Student: The target is mycothiol synthase from Actinomycetes.

Target sequence: MQLRMRRPDLDDLPPLPTGVQRATGADADGLARLLDAAFTKEWTPARVRRELLDEPDVRDTYLVRRGRLAVATASALVRADQPDVGILHWVASDPALRGRGLGLTVTLAVLRRFAADGLAASILHTDDDRLPAISAYLRLGYVPEYPDQRHQDRWSRIFRRLSLRRHAR

Starting nanobody, numbered sequentially: QVQLVESGGGMVQPGGSLRLSCAASGFNFRISLMSWVRRAPGKGPEWVSTIFPAPGPKNYADSVKGRFTISRDNAKNTLYLQMNSLKPEDTALYYCAALQPFSPPFHWGQGTQVTVSS

Predicted complex (target, then binder):
């Protein structure tokens, strides 16, 4: 079962950095390449159109471009059965450009869209080994949820691993 | 200008207790994720505990569960670590660390020394 994180409110969001844009049909190829590399789940331009661009539950998909390439993306999902909660989904960035805040930028765009829509909170799901993503989510104000002791133990191991990677002065 | 100043360290016998404090200034403490990290002599850093903004969770390393308690006082901009049942292996320099949402760097204090010896 994936880990779940929640941002309990959408208050105090900083201004959006420059360079993030809303995806259009012209971005289907670039998004497919980025998502396929990140998730290895056969992302195609047709799947991008069907599941992101034309999907009614997806309020917007955001990206950062570098030429014709998409180098970071995140999608703003709101399901009809939970209309007050924004789901941060399909977050990916180019690993060669890690450390430049691209994942943070696209995720901030999603959070600001949820705030503009008047939503109460945001959630996401992630895996234990996605440490750069988890670090970005923590910086965005997401907090872990602990449905049981196993999840709390999983999170303790994650914090140990994050601390070993982030002891810069 | 961010500042984190640890205090409360010292020498104590095994089984003893100490309470560490970390006075914070120059950032929004109330919304920040706060951690304690320690560095034993000749060793790399070891994560000890994390506390999220209220109402948020607390987490502890296995080596300190049941003995250490992390807490915060937002009115005083102060992070605490209550350390009970201290062992010689707890001897280390203890650092306070802060992650402010939407800010680039983790911020670190200078550390306070805890020495547990008979």

Tutor: All structures and outcomes here come from computational predictions rather than measurements.

Student: What does P57→G do in the binder's CDR2?

Tutor: Predicted affinity holds level, so the starting design stays as the reference, our best so far. Proline rests against target P144 and Y146, whereas glycine only grazes Y146. A new contact between binder P55 and target P8 may compensate.

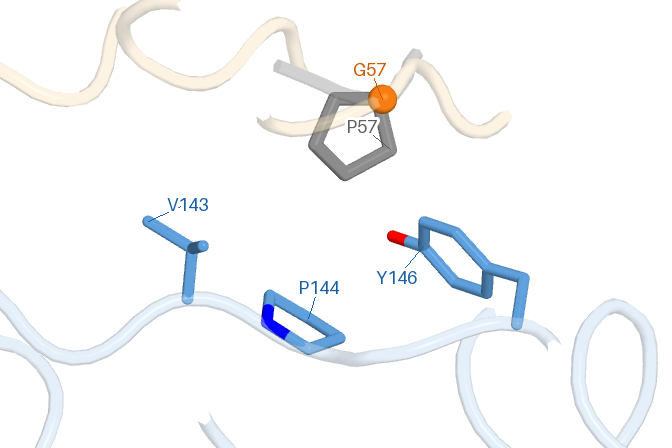
P57→G, with the old side chain gray, the new orange, and target V143, P144 and Y146 blue. The close-ups each come from a single predicted structure, whose polar contacts are dashed; the text counts only contacts that most of the models share.

Student: And P101→A in CDR3?

Tutor: It ranks far lower. Proline only brushes target R139 and G141, yet the alanine design has no reliable placement on the target. Those light contacts don't explain the drop.

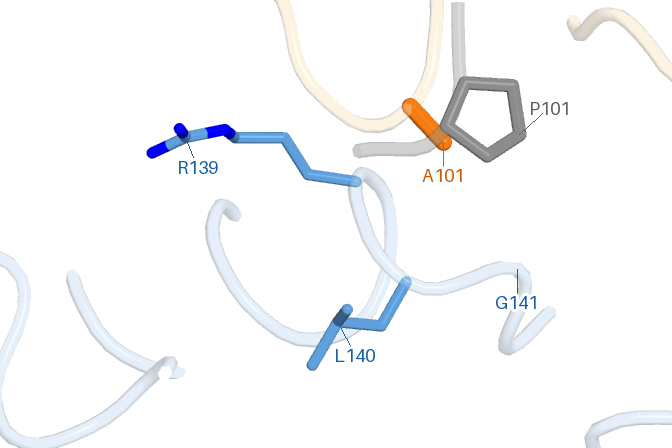
P101→A beside target R139, L140 and G141.

Student: How about K58→H and N59→D in CDR2, with L99→F in CDR3?

Tutor: Predicted affinity falls sharply, and the binding mode becomes uncertain. Binder K58 makes little contact, but N59 hydrogen-bonds to target Y146, S156 and the Q152 backbone, while binder L99 lies against target L138 and R139. This design cannot separate the swaps' effects.

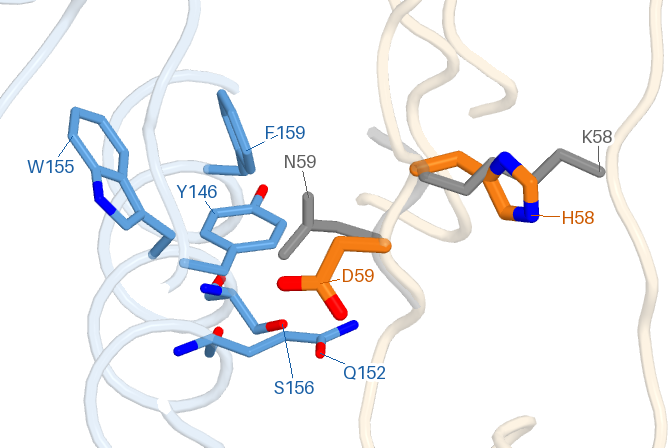
N59→D and K58→H overlaid on the reference pose, near target Y146, Q152 and S156.

Student: What about F102→I in CDR3?

Tutor: That ranks far lower. Phenylalanine nestles among target L13, P14, L108 and L140, with a backbone hydrogen bond to R139. The isoleucine design finds no convincing fit, suggesting that this hydrophobic patch prefers a broad, nonpolar ring.

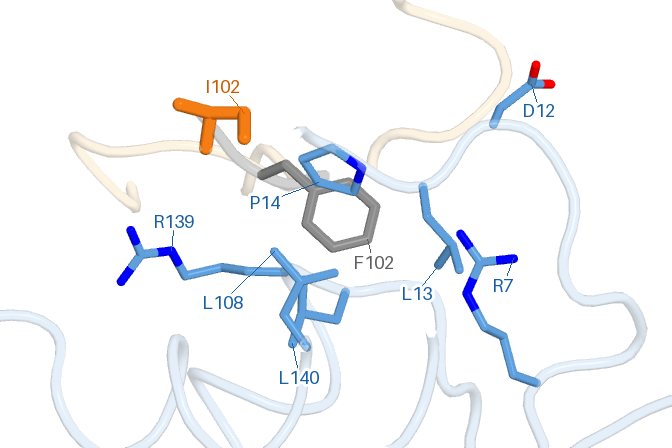
F102→I among target L13, P14, L108 and L140.

Student: Suppose P57→L, L99→D and P101→L come together?

Tutor: Predicted affinity falls steeply, leaving no trustworthy arrangement. Aspartate puts a charge where binder L99 covers target L138, which could be costly, though either proline swap may contribute.

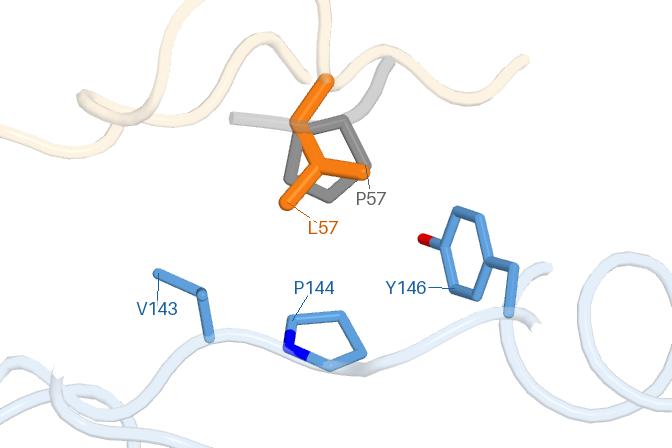
P57→L overlaid on the reference pose, near target V143, P144 and Y146.

Student: And L33→V in CDR1, with N59→I and P101→N?

Tutor: This design ranks far lower and cannot be placed with confidence. Valine may fall short of target L138, which binder L33 touches, and isoleucine cannot make the side-chain hydrogen bonds of binder N59. Neither explanation is tested alone.

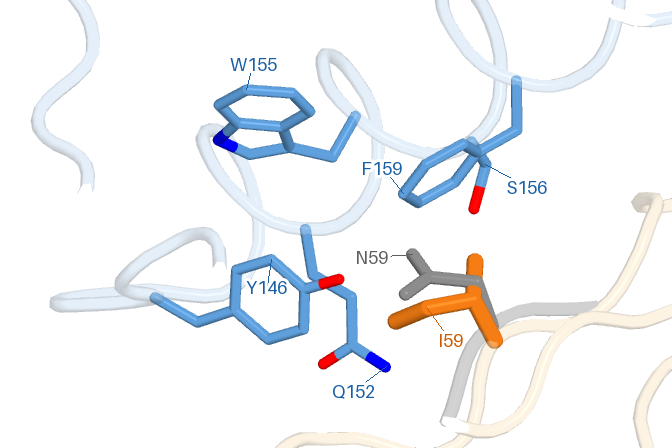
N59→I overlaid on the reference pose, near target Y146, S156 and F159.

Student: What if L33→V joins the CDR3 swaps S103→F and F106→I?

Tutor: There is a large fall in predicted affinity. In the reference, the backbone of binder S103 hydrogen-bonds to target R139, and binder F106 leans on target R166. The new contacts are too uncertain to single out a cause.

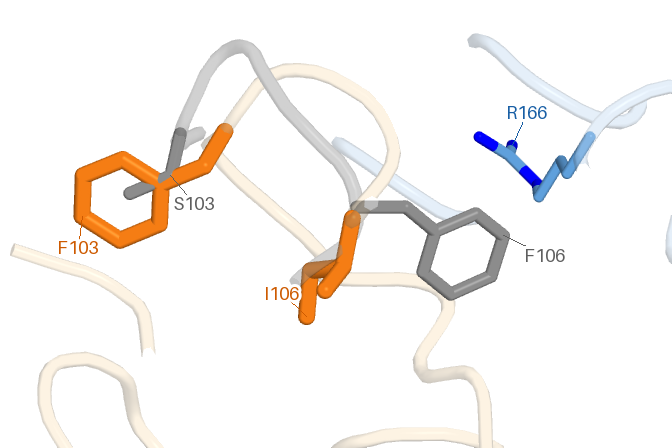
S103→F and F106→I with target R166.

Student: What does N59→D do alone?

Tutor: It ranks far lower, with no dependable docking. Aspartate is about the size of asparagine, but it is charged and lacks the amide's hydrogen-bond donor. The network with target Y146, S156 and Q152 probably needs that neutral amide.

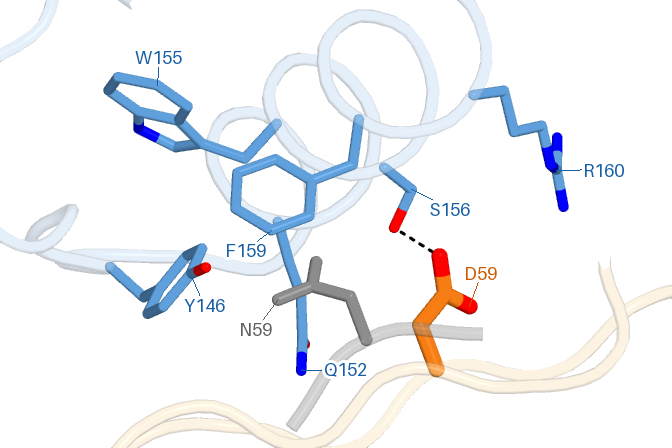
N59→D beside target Y146, Q152 and S156.

Student: How does S103→V fare?

Tutor: Predicted affinity falls. The backbone bond to target R139 disappears, and valine makes no lasting contact. Binder F102 also loses target L13 and its own bond to R139, while gaining target L104, and binder P101 settles against R139. The branched side chain may be rearranging the loop.

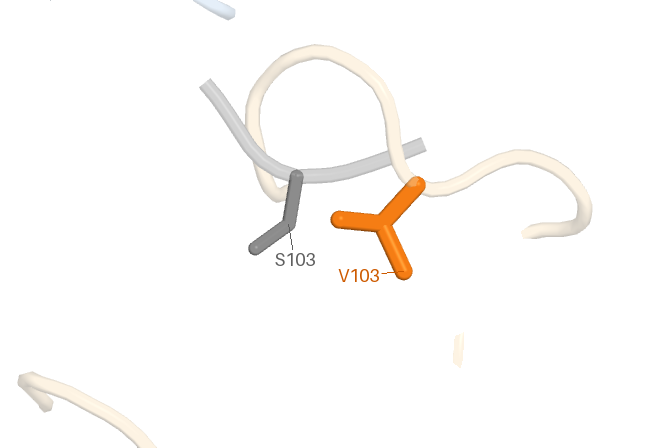
S103→V, with no target residue close enough to draw.

Student: What about F52→H in CDR2, with P101→G and P104→N in CDR3?

Tutor: The design ranks far lower, and its placement is unresolved. Binder F52 sits against target L138, V143, P144 and F159, a nonpolar surface that may suit histidine poorly. Replacing both prolines could also loosen CDR3.

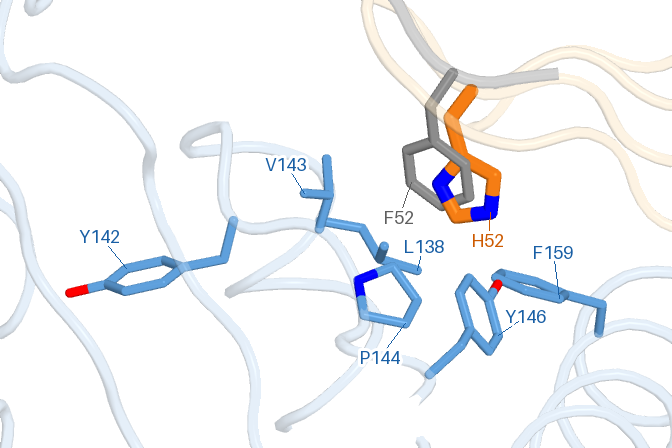
F52→H among target L138, V143, P144 and F159.

Student: And P101→Y?

Tutor: Predicted affinity falls. Proline's faint contacts with target R139 and G141 give way to an uncertain complex, so the reason is unclear.

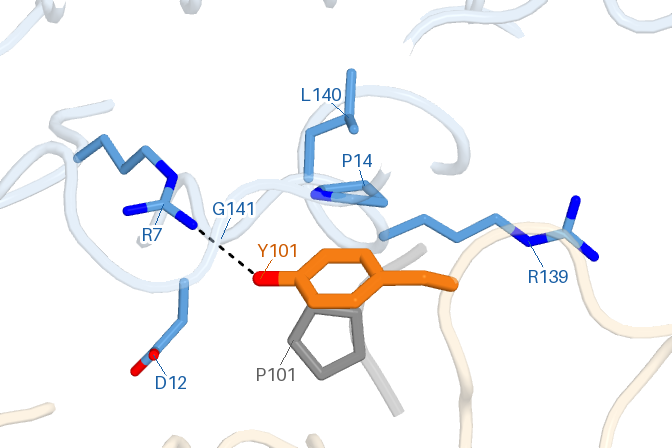
P101→Y near target P14, R139 and G141.

Student: What happens with L33→E, F102→H and F106→M?

Tutor: Together they rank far lower, without a credible binding mode. Glutamate brings charge to the position facing target L138, and histidine brings polarity to the patch around target P14. Both plausibly hurt, and methionine's effect near target R166 is unknown.

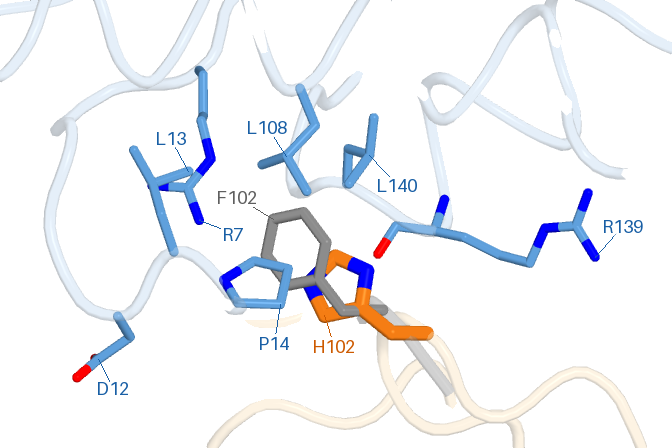
F102→H among target L13, P14, L108 and L140.

Student: What about F52→L?

Tutor: Predicted affinity rises, and this becomes the reference. Leucine keeps target P144 and F159 but gives up L138 and V143 as the nanobody shifts. Binder L33 now reaches target F159, and framework residues P45 and W47 meet target L164. Binder P45, P57 and N59 lose their packing against target H167, P144 and Y146, respectively. The smaller, still nonpolar side chain may let the whole face seat better.

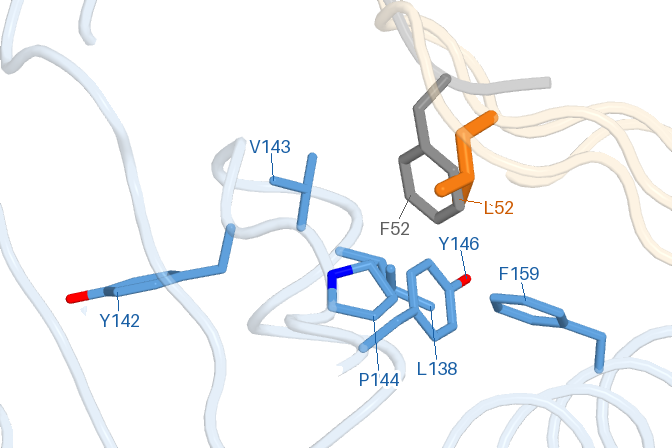
F52→L among target L138, V143, P144 and F159.

Student: With L52 carried forward, what does P104→L do?

Tutor: It ranks lower. Either residue only skims target R139. Binder W47 loses target L164, while binder P45 and F106 gain target H167 and R166, respectively. That mixed exchange offers no clear explanation.

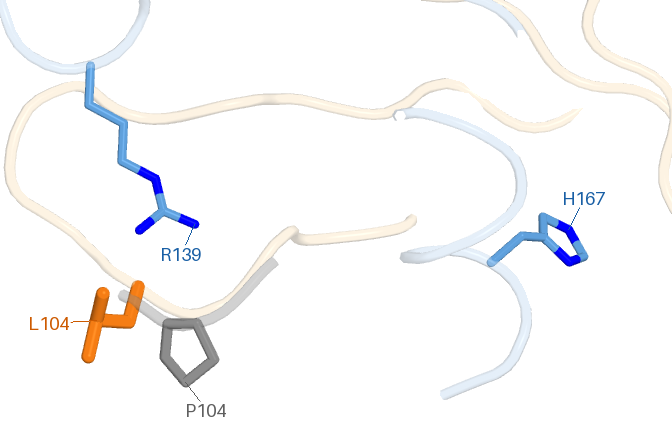
P104→L near target R139 and H167.

Student: And P57→I?

Tutor: Predicted affinity falls, so proline stays. Both residues lie against target Y146, and the contacts don't account for the difference.

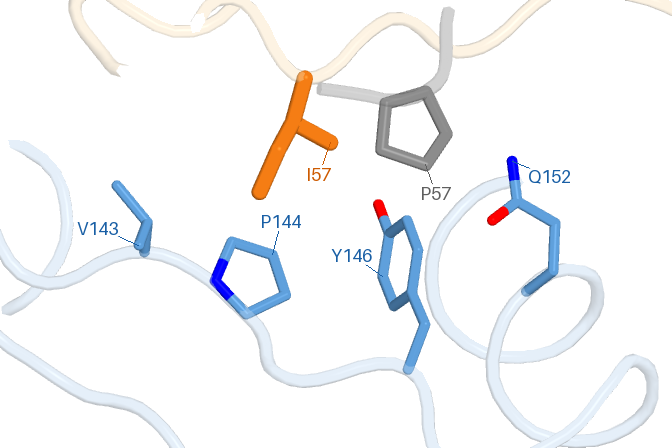
P57→I beside target P144, Y146 and Q152.

Student: How about G56→V in CDR2, with L99→M and P101→L?

Tutor: This design ranks higher and becomes the reference. Valine reaches target Y146, where glycine had no stable contact. Methionine keeps target L138 and R139, and leucine presses against target P14 and R139, where proline only grazed R139. Binder A54 also gains target V143, and binder P105 gains target R166. Broader nonpolar contact probably helps, but the credit belongs to the combination.

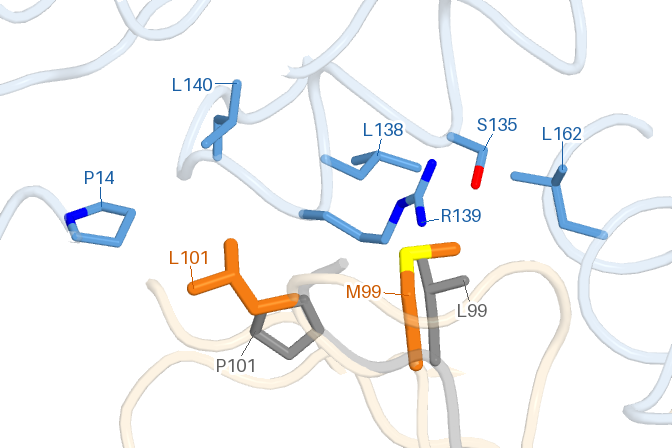
L99→M and P101→L near target P14, L138 and R139.

Student: On that reference, what does S103→T do?

Tutor: Predicted affinity is essentially unchanged, and serine stays. Serine lightly touches target R139 and H167, threonine only R139. A salt bridge forms between binder K65 and target D153, without evident benefit.

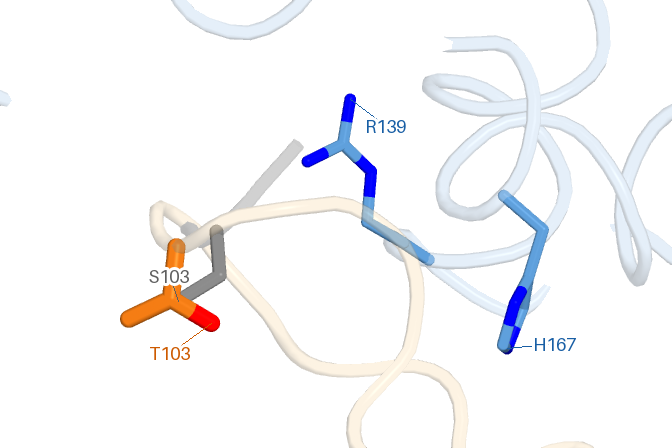
S103→T near target R139 and H167.

Student: Which design is best overall?

Tutor: The one carrying F52→L, G56→V, L99→M and P101→L. It ranks far higher than the start, though its interface is predicted with only moderate confidence.

Final sequence: QVQLVESGGGMVQPGGSLRLSCAASGFNFRISLMSWVRRAPGKGPEWVSTILPAPVPKNYADSVKGRFTISRDNAKNTLYLQMNSLKPEDTALYYCAAMQLFSPPFHWGQGTQVTVSS

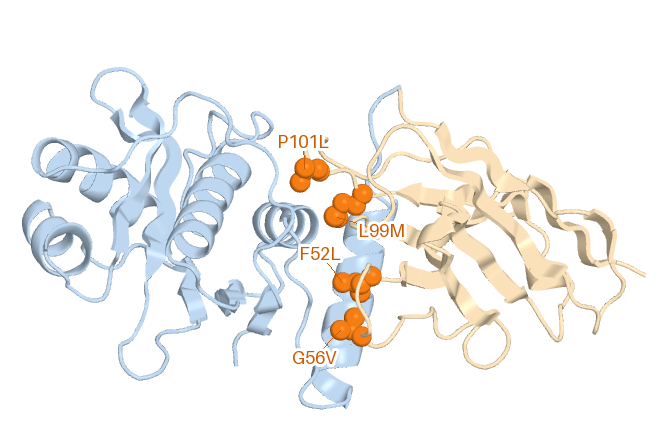
The final complex, with the target pale blue, the binder pale orange and the changed side chains as orange spheres.

Student: So what does this target want from a binder?

Tutor: The predictions favor a broad nonpolar face around a polar anchor. That anchor is binder N59, a neutral amide hydrogen-bonded to target Y146 and S156. Binder L33, L52 and M99 together cover target L138, V143, P144 and F159, with leucine preferred over phenylalanine at 52. Binder V56 and P57 rest on target Y146, while binder L101 and the ring of F102 meet target P14. The nanobody's framework contributes too, with V37, P45, W47 and W108 gathered around target L164, and the backbone of binder F106 bonds to that of target R165 and H167.

The predictions disfavor aspartate at binder position 59, isoleucine at 57 or 102, alanine or tyrosine at 101, valine at 103 and leucine at 104. Threonine is tolerated at 103, so branching alone is unlikely to be the problem there. Acidic side chains at 33 and 99 also look unfavorable, although that evidence comes only from combined swaps.